# Editing a minibinder against an RNA 2',3'-cyclic phosphodiesterase

The starting design was a helical, 75-residue minibinder facing RNA 2',3'-cyclic phosphodiesterase from Chitinibacteraceae, or possibly one domain of that protein.

Target: MRLFIGLEPPQPVRKAITAERKRLHALLGGRPTADYNLHLTLAFVGATDVHTAQRLQALIATIDRPRFAVDLDIAGNFRDGAIVWLGSSTPPAGLEALAGELRSAMDAAGITFDPLPFAPHVTLMRKGAPVTETLAAPIRWPVEHLVLYVSESTPHGVRYRPLYRHALK

Starting binder: GPFTREQLKEGLRGFILRVRRKFKRDNGRIPTPEELYAELVPAVKDITDFQGIVLDERMLSLLKEVFEEVMRELS

Predicted structure:
Amino acid sequence: MRLFIGLEPPQPVRKAITAERKRLHALLGGRPTADYNLHLTLAFVGATDVHTAQRLQALIATIDRPRFAVDLDIAGNFRDGAIVWLGSSTPPAGLEALAGELRSAMDAAGITFDPLPFAPHVTLMRKGAPVTETLAAPIRWPVEHLVLYVSESTPHGVRYRPLYRHALK
Amino acid sequence: GPFTREQLKEGLRGFILRVRRKFKRDNGRIPTPEELYAELVPAVKDITDFQGIVLDERMLSLLKEVFEEVMRELS
């Protein structure tokens, strides 16, 4: 099973992100992210076994962090538009603290996770075009849960399925 | 790119130390640099595939350069 830990946008936030994705896709092209796959990744674990998945769920259950809000206010890209995303020009301290605590706990438990730096974003589409834009209407995302996801291959592409939702305080 | 060379170096250092601890636990010895690199490349490929980014030769060259720098500092 291929696992990651992330944030799941609640329905009003998902709708707002989808509206921006449709607008930007009309301008930039590319392959849009399905609505049900919209997320912000905190840590990518990758291919692992059921024992590690149970350890991750137990680890996540111990996290006692406050809720926070993310303001998605910029559209940007990686690799000359290979990835077009929404992000925050002012990531809240709570987001960085949550990701840091999670990664430290995984390291202490001996659970390997991705080697790349934390760069919080919501992927809107792949194989688009370069963009740098301040959103006219920033999207406020009240973050209330931390989610353990499994990435599943289907005949119609990848689907991210929540395995465990952990409420923040 | 989306991160500085120093940010990449710090991430790789953390990853290398985690893999080294796991390898020692599982195998009773410290892995060689070649064994560590053999773990690193698939892990980077896995996350770039997850993100939808092609891991090209320029990125691979940078990865190897930074890996070798980290290994020198850890020795």
């Amino acid at each position: 099973m291929r696992l990651f830990i992330g944030l799941e946008p609640p329905q009003p936030v998902r709708k707002a992100i989808t509206a921006e994705r449709k607008r930007l896709h009309a301008l930039l092209g590319g392959r849009p992210t399905a609505d049900y796959n919209l997320h912000l990744t905190l840590a990518f674990v990758g291919a692992t076994d059921v024992h590690t998945a149970q350890r991750l769920q137990a680890l996540i259950a111990t996290i006692d962090r406050p809720r926070f809000a993310v303001d998605l206010d910029i559209a940007g890209n990686f690799r000359d538009g290979a990835i077009v995303w929404l992000g925050s020009s002012t990531p809240p301290a709570g987001l960085e603290a949550l990701a840091g605590e999670l990664r430290s706990a995984m390291d202490a438990a001996g659970i390997t996770f991705d080697p790349l730096p934390f760069a919080p974003h919501v992927t809107l589409m792949r194989k688009g075009a370069p963009v740098t834009e301040t959103l006219a209407a920033p999207i406020r995302w009240p973050v209330e849960h931390l989610v353990l996801y499994v990435s599943e291959s289907t005949p119609h592409g990848v689907r991210y399925r929540p395995l465990y939702r952990h409420a923040l305080k | 790119g989306p991160f500085t060379r120093e940010q990449l170096k710090e991430g790789l250092r953390g990853f290398i130390l985690r893999v080294r601890r796991k390898f020692k636990r599982d195998n009773g010895r410290i892995p060689t640099p070649e064994e560590l690199y053999a773990e690193l490349v698939p892990a980077v490929k896995d996350i770039t595939d997850f993100q939808g980014i092609v891991l090209d030769e320029r990125m691979l060259s940078l990865l190897k350069e930074v890996f070798e720098e980290v290994m020198r500092e850890l020795s």

All structures and binding outcomes were computed, not measured.

The binder's first helix lay along the target's Phe113–Pro117 loop, with Arg18 and Arg21 reaching target Asp107. From the second helix, Asp46 paired with target Arg2, and Phe50 nestled among target Phe4, Thr41, Phe44 and Tyr160. Each variant was compared with the parent, the best design up to that point.

## T48V

The binder bearing T48V was predicted to hold the target about as well as the parent. Thr48, in the second helix, had no lasting target contact, and valine only grazed target Leu116. Trading a hydroxyl for a methyl apparently buried little new surface, and the edit was dropped.

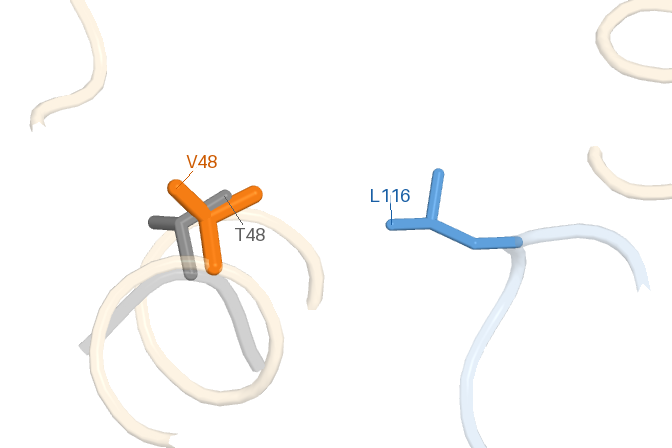
T48V beside target Leu116, with the old side chain gray, the new one orange and target residues blue. The close-ups each come from a single predicted structure, whose polar contacts are dashed; some don't hold up in repeat predictions, and the text doesn't count them.

## F15H+L55P

Introducing F15H+L55P brought a large predicted improvement, and this variant became the parent. In the first helix, His15 kept phenylalanine's contact with target Pro115 and added a hydrogen bond to the target's Phe113 backbone. In the loop after the second helix, Pro55 rested against target Arg79, where leucine had found no steady partner. Binder Asp49 also engaged target Arg2 and Arg126, although binder Asp56 lost its salt bridge to Arg79. This variant alone could not divide the credit.

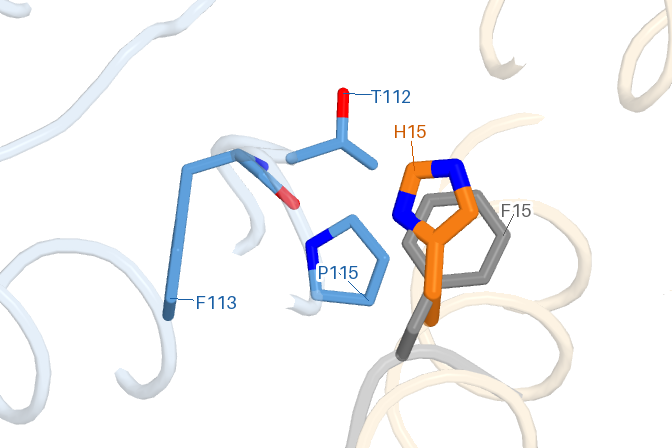
F15H with target Thr112, Phe113 and Pro115.

## G11L+R18N

Once G11L+R18N was made, the modelled interaction was badly undermined. Both positions lie in the first helix. Leu11 covered target Pro115 and Pro117 better than glycine had, but the short, neutral Asn18 lost arginine's salt bridge to target Asp107 and its contact with Phe113. Binder Arg21 also let go of Asp107. Lost charge pairing is a plausible cause, though crowding by leucine could have contributed.

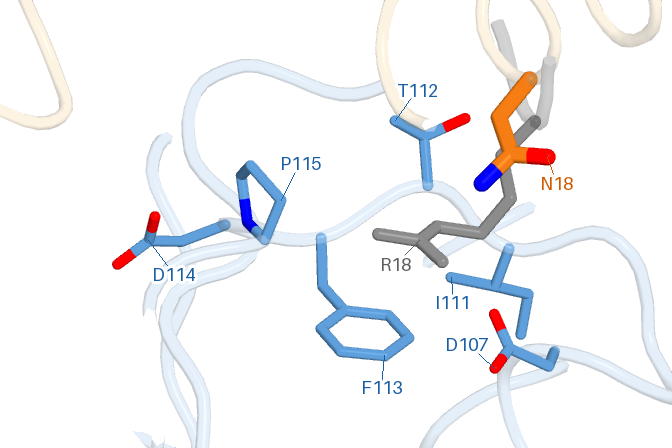
R18N near target Asp107, Thr112 and Phe113.

## D26E

The D26E change was predicted to be neutral for binding. Asp26, in the first helix, had no steady partner. The longer glutamate came near the like-charged Asp49 of the target, and binder Arg21 lost its salt bridge, yet neither shift altered the outcome appreciably. The parent was kept.

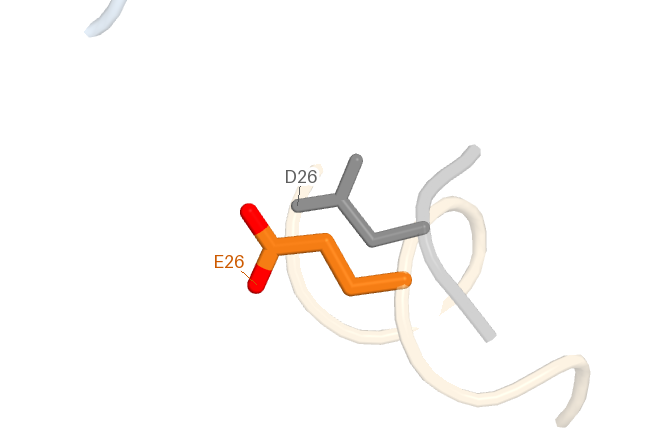
D26E, with no target residue close enough to be drawn.

## M59E

Against the target, M59E made for a much worse predicted binder. Met59, in the third helix, had leaned on target Leu116; glutamate instead formed a salt bridge with target Arg79. Binder Lys22 and Arg25 also lost their holds on target Thr112 and Gly110. An exposed ion pair was probably poor compensation for the hydrophobic contact.

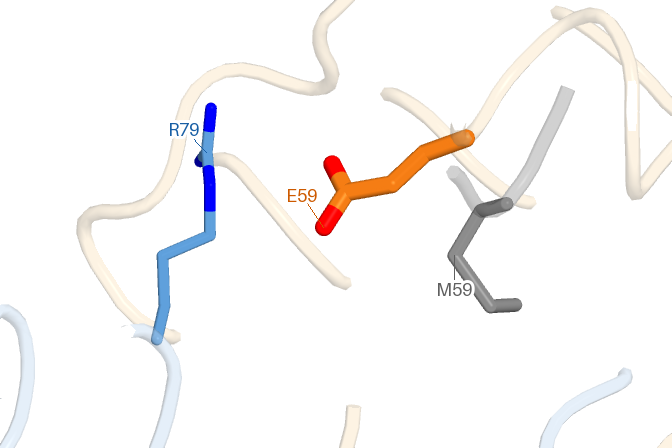
M59E near target Arg79, with the old binder laid onto the new pose.

## Q51F

The binder bearing Q51F was predicted to grip the target better, and it became the parent. Gln51, in the second helix, had hydrogen-bonded to target Asp114 and touched Leu116. Phenylalanine gave up that bond but contacted both residues and extended to target Thr41 and Phe44. An aromatic ring likely filled this partly hydrophobic surface better than an amide.

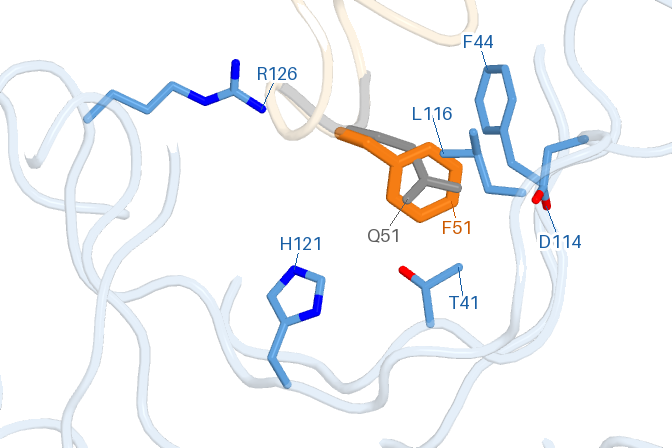
Q51F among target Thr41, Phe44, Asp114 and Leu116.

## Q7E

Introducing Q7E left predicted binding essentially unchanged, so the parent stayed. Glutamine and glutamate at this first-helix position both lay against target Pro117. The contact seemed to depend on their shared shape rather than on charge.

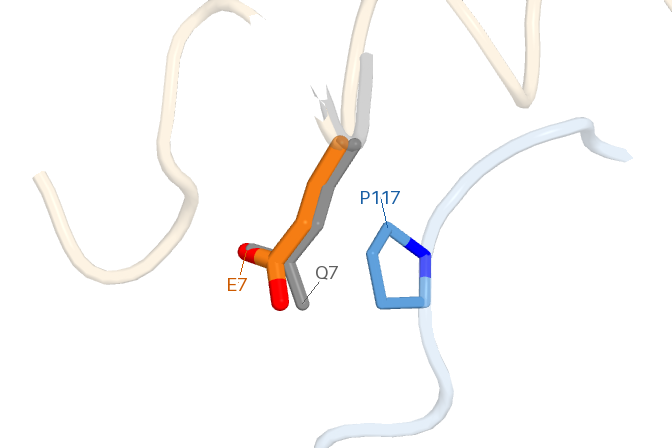
Q7E against target Pro117.

## I47A

With I47A, the modelled interaction was preserved, though the edit was not adopted. Ile47, in the second helix, had touched target Phe44, Asp114, Pro115 and Leu116; alanine retained only Phe44 and Asp114. Binder Arg18 and Asp49 also lost salt bridges. The contacts did not explain this tolerance, a reminder that a well-connected side chain can be dispensable.

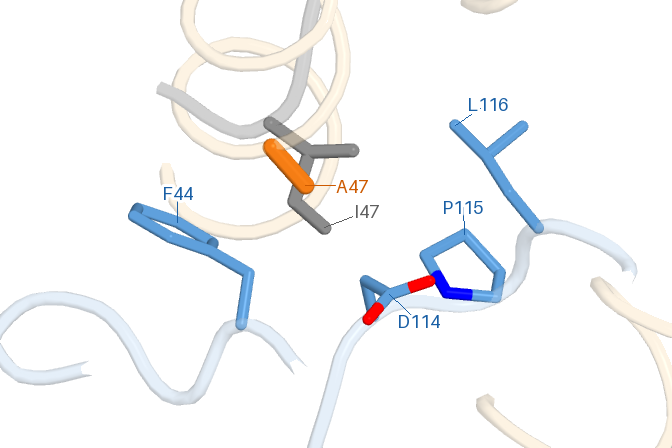
I47A with target Phe44, Asp114, Pro115 and Leu116.

## P55S

The P55S change was computed to be neutral, and proline was retained. Serine only brushed target Arg79, while nearby binder Ile53 picked up target His121. Proline's close contact with Arg79 therefore appeared unnecessary when another compact residue occupied this loop position.

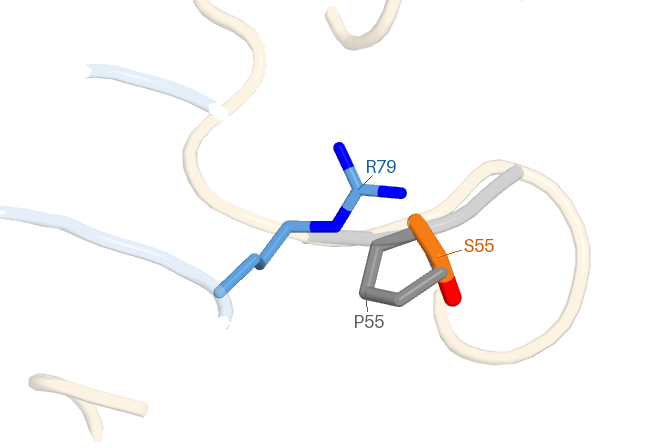
P55S beside target Arg79.

## H15F

The reversion H15F made for an essentially unchanged predicted binder, and His15 stayed. Phenylalanine lost the hydrogen bond to the target's Phe113 backbone but lay against Phe113 and Pro115, while binder Arg18 took over the backbone bond. Either ring served here, suggesting that the earlier paired gain owed more to L55P.

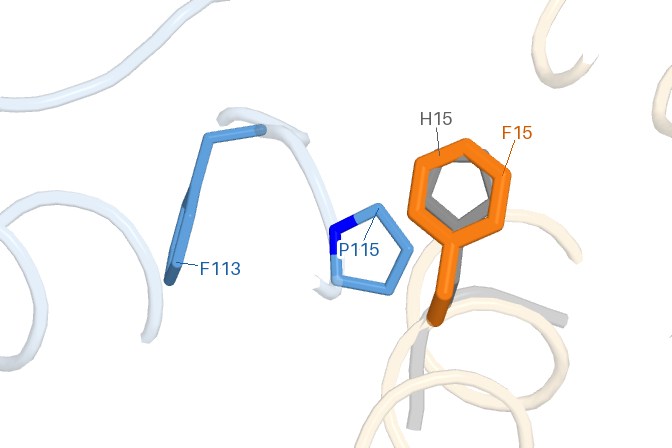
H15F against target Phe113 and Pro115.

## D46M

The binder bearing D46M was expected to hold the target far less well. Asp46 had paired with target Arg2 and touched Phe44. The variant could not be placed reliably on the target, so its contacts were uninformative. Methionine removed the charge but also added bulk, which may have been hard to accommodate.

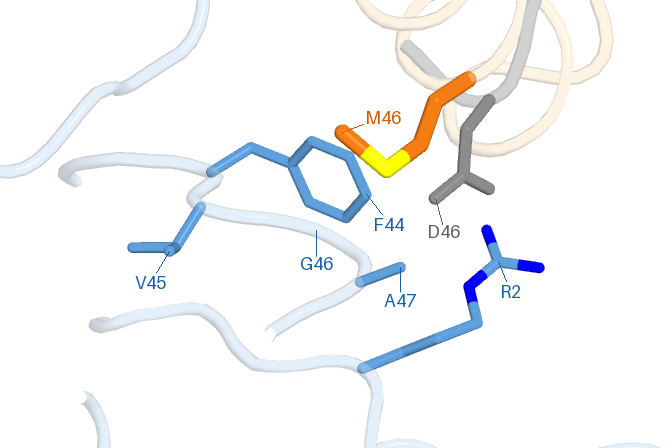
D46M near target Arg2, Phe44, Gly46 and Ala47.

## L12K+P55L

Introducing L12K+P55L severely impaired predicted binding. At position 12 in the first helix, lysine skimmed target Pro115 just as leucine had. Leu55 lost proline's contact with target Arg79, and binder His15 lost its hydrogen bond to target Phe113. Either edit could have disturbed the fit, and both were discarded.

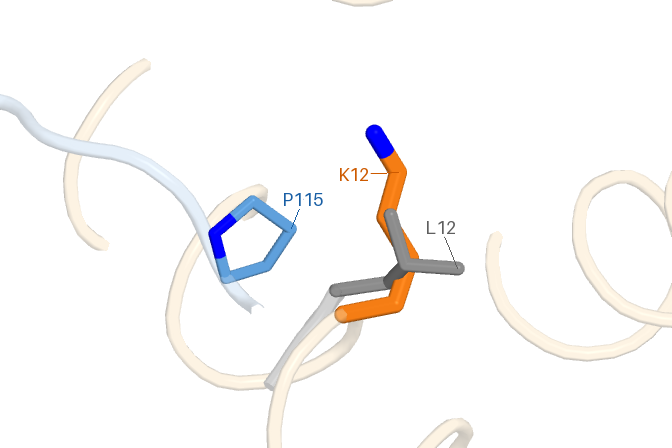
L12K near target Pro115.

## K22R+D46A

After K22R+D46A, the modelled interaction remained comparable to the parent's, and neither edit was kept. Arg22, in the first helix, added a hydrogen bond to lysine's contact with target Thr112. Ala46 still touched target Phe44, but both it and binder Asp49 lacked salt bridges to target Arg2. Unless Arg22 compensated, those bridges were dispensable, pointing to size as methionine's problem at position 46.

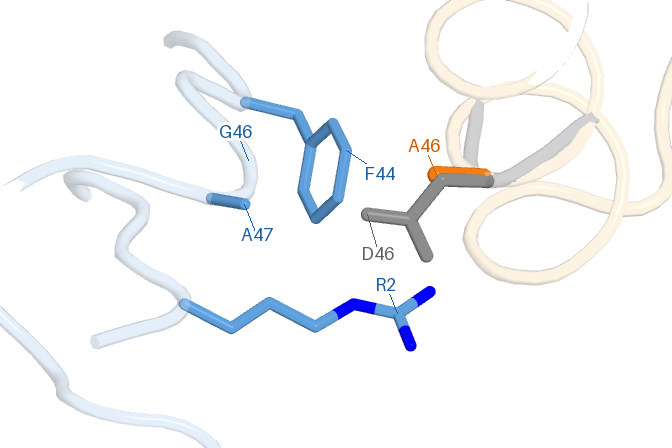
D46A near target Arg2 and Phe44.

## P55L

The P55L change alone greatly hurt predicted binding. Leucine made no lasting target contact, and binder Gly52 lost its backbone hydrogen bond to target Arg79. This was enough to account for the L12K+P55L result and supported L55P as the source of the earlier gain. Since serine was tolerated, leucine's bulk or backbone preferences may have reshaped the loop.

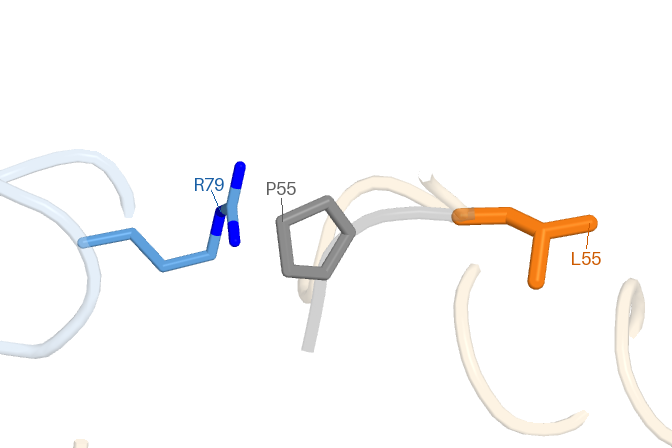
P55L beside target Arg79.

## V19I

Against the target, V19I made for a far weaker predicted binder. Valine and isoleucine in this first-helix position both only grazed target Thr112, so local contacts offered no explanation. Farther away, binder Pro2, Phe3 and Gln7 lost contacts with target Phe78, Leu116 and Pro117, respectively. The extra carbon may have shifted the helix.

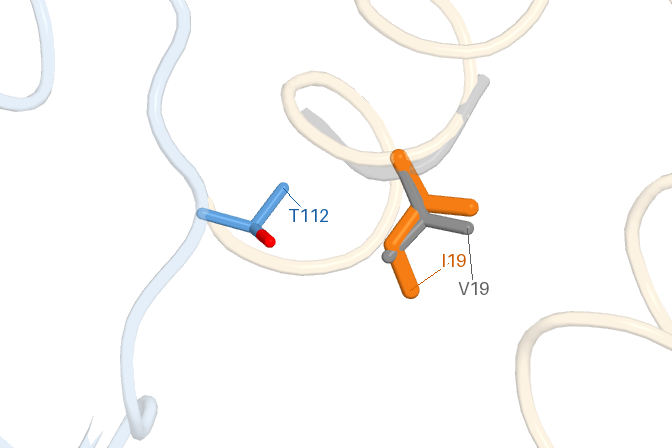
V19I near target Thr112.

## R18Y+F50L

The binder bearing R18Y+F50L was predicted to bind far worse than the parent and had no dependable bound arrangement. Tyrosine could not reproduce Arg18's salt bridge to target Asp107, while leucine removed the ring seated among target Phe4, Thr41, Phe44 and Tyr160. Both losses were plausible causes, but they could not be separated.

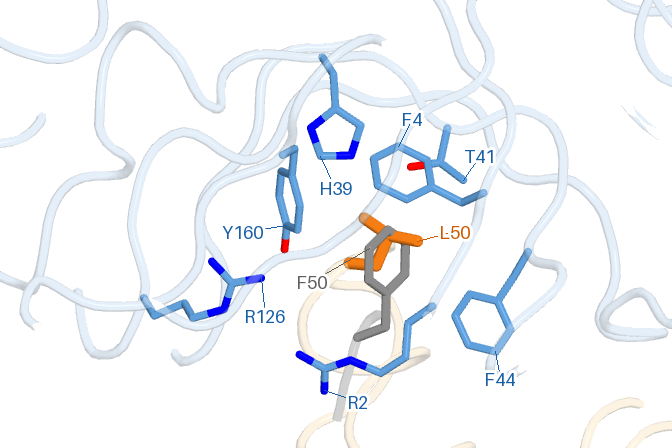
F50L among target Phe4, Thr41, Phe44 and Tyr160.

## R25N+P55V

Introducing R25N+P55V sharply impaired predicted binding. Arg25, in the first helix, had hydrogen-bonded to the target's Gly110 backbone despite lying near positively charged target Arg55; asparagine found no steady partner. Val55 lost contact with target Arg79, as did the backbone of binder Gly52. This echoed Leu55, although R25N may have shared the blame.

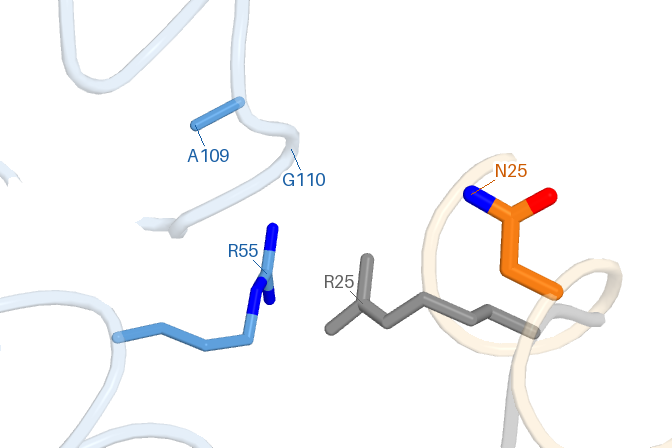
R25N near target Arg55 and Gly110.

## The resulting design

The best design carried F15H+Q51F+L55P and was predicted to bind far better than the start, with a confidently modelled interface.

Final binder: GPFTREQLKEGLRGHILRVRRKFKRDNGRIPTPEELYAELVPAVKDITDFFGIVPDERMLSLLKEVFEEVMRELS

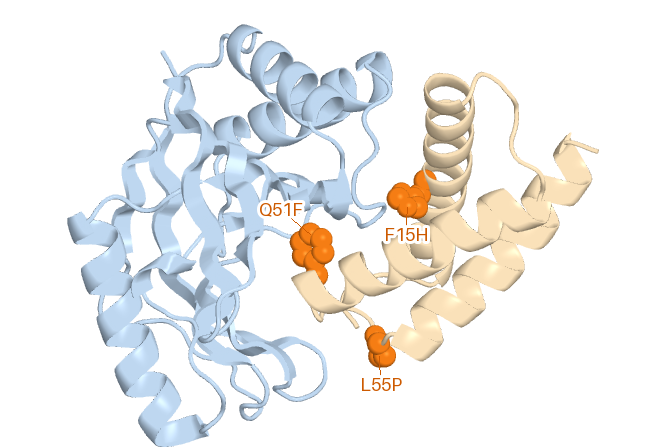
The final complex, with the target pale blue, the binder pale orange and side chains differing from the start as orange spheres.

## What this target wants

The predictions favor aromatic coverage of the surface around target Thr41 and Phe44. Binder Phe51 helped on its own, whereas the case for Phe50 rests on its contacts and a paired edit. Along the target's Phe113–Pro117 loop, they favor hydrophobic Met59 against Leu116 and accept either histidine or phenylalanine at binder position 15. Arg18 appears worth keeping opposite target Asp107, though it was never changed alone.

Near target Arg79, binder position 55 is best given proline or serine, avoiding leucine and probably valine. The predictions also favor a small residue at binder position 46 and valine at 19, and they caution against glutamate at 59. Binder positions 7, 26, 47 and 48 tolerated the substitutions tried. Overall, close fit and loop shape appear to matter more for predicted binding than additional salt bridges.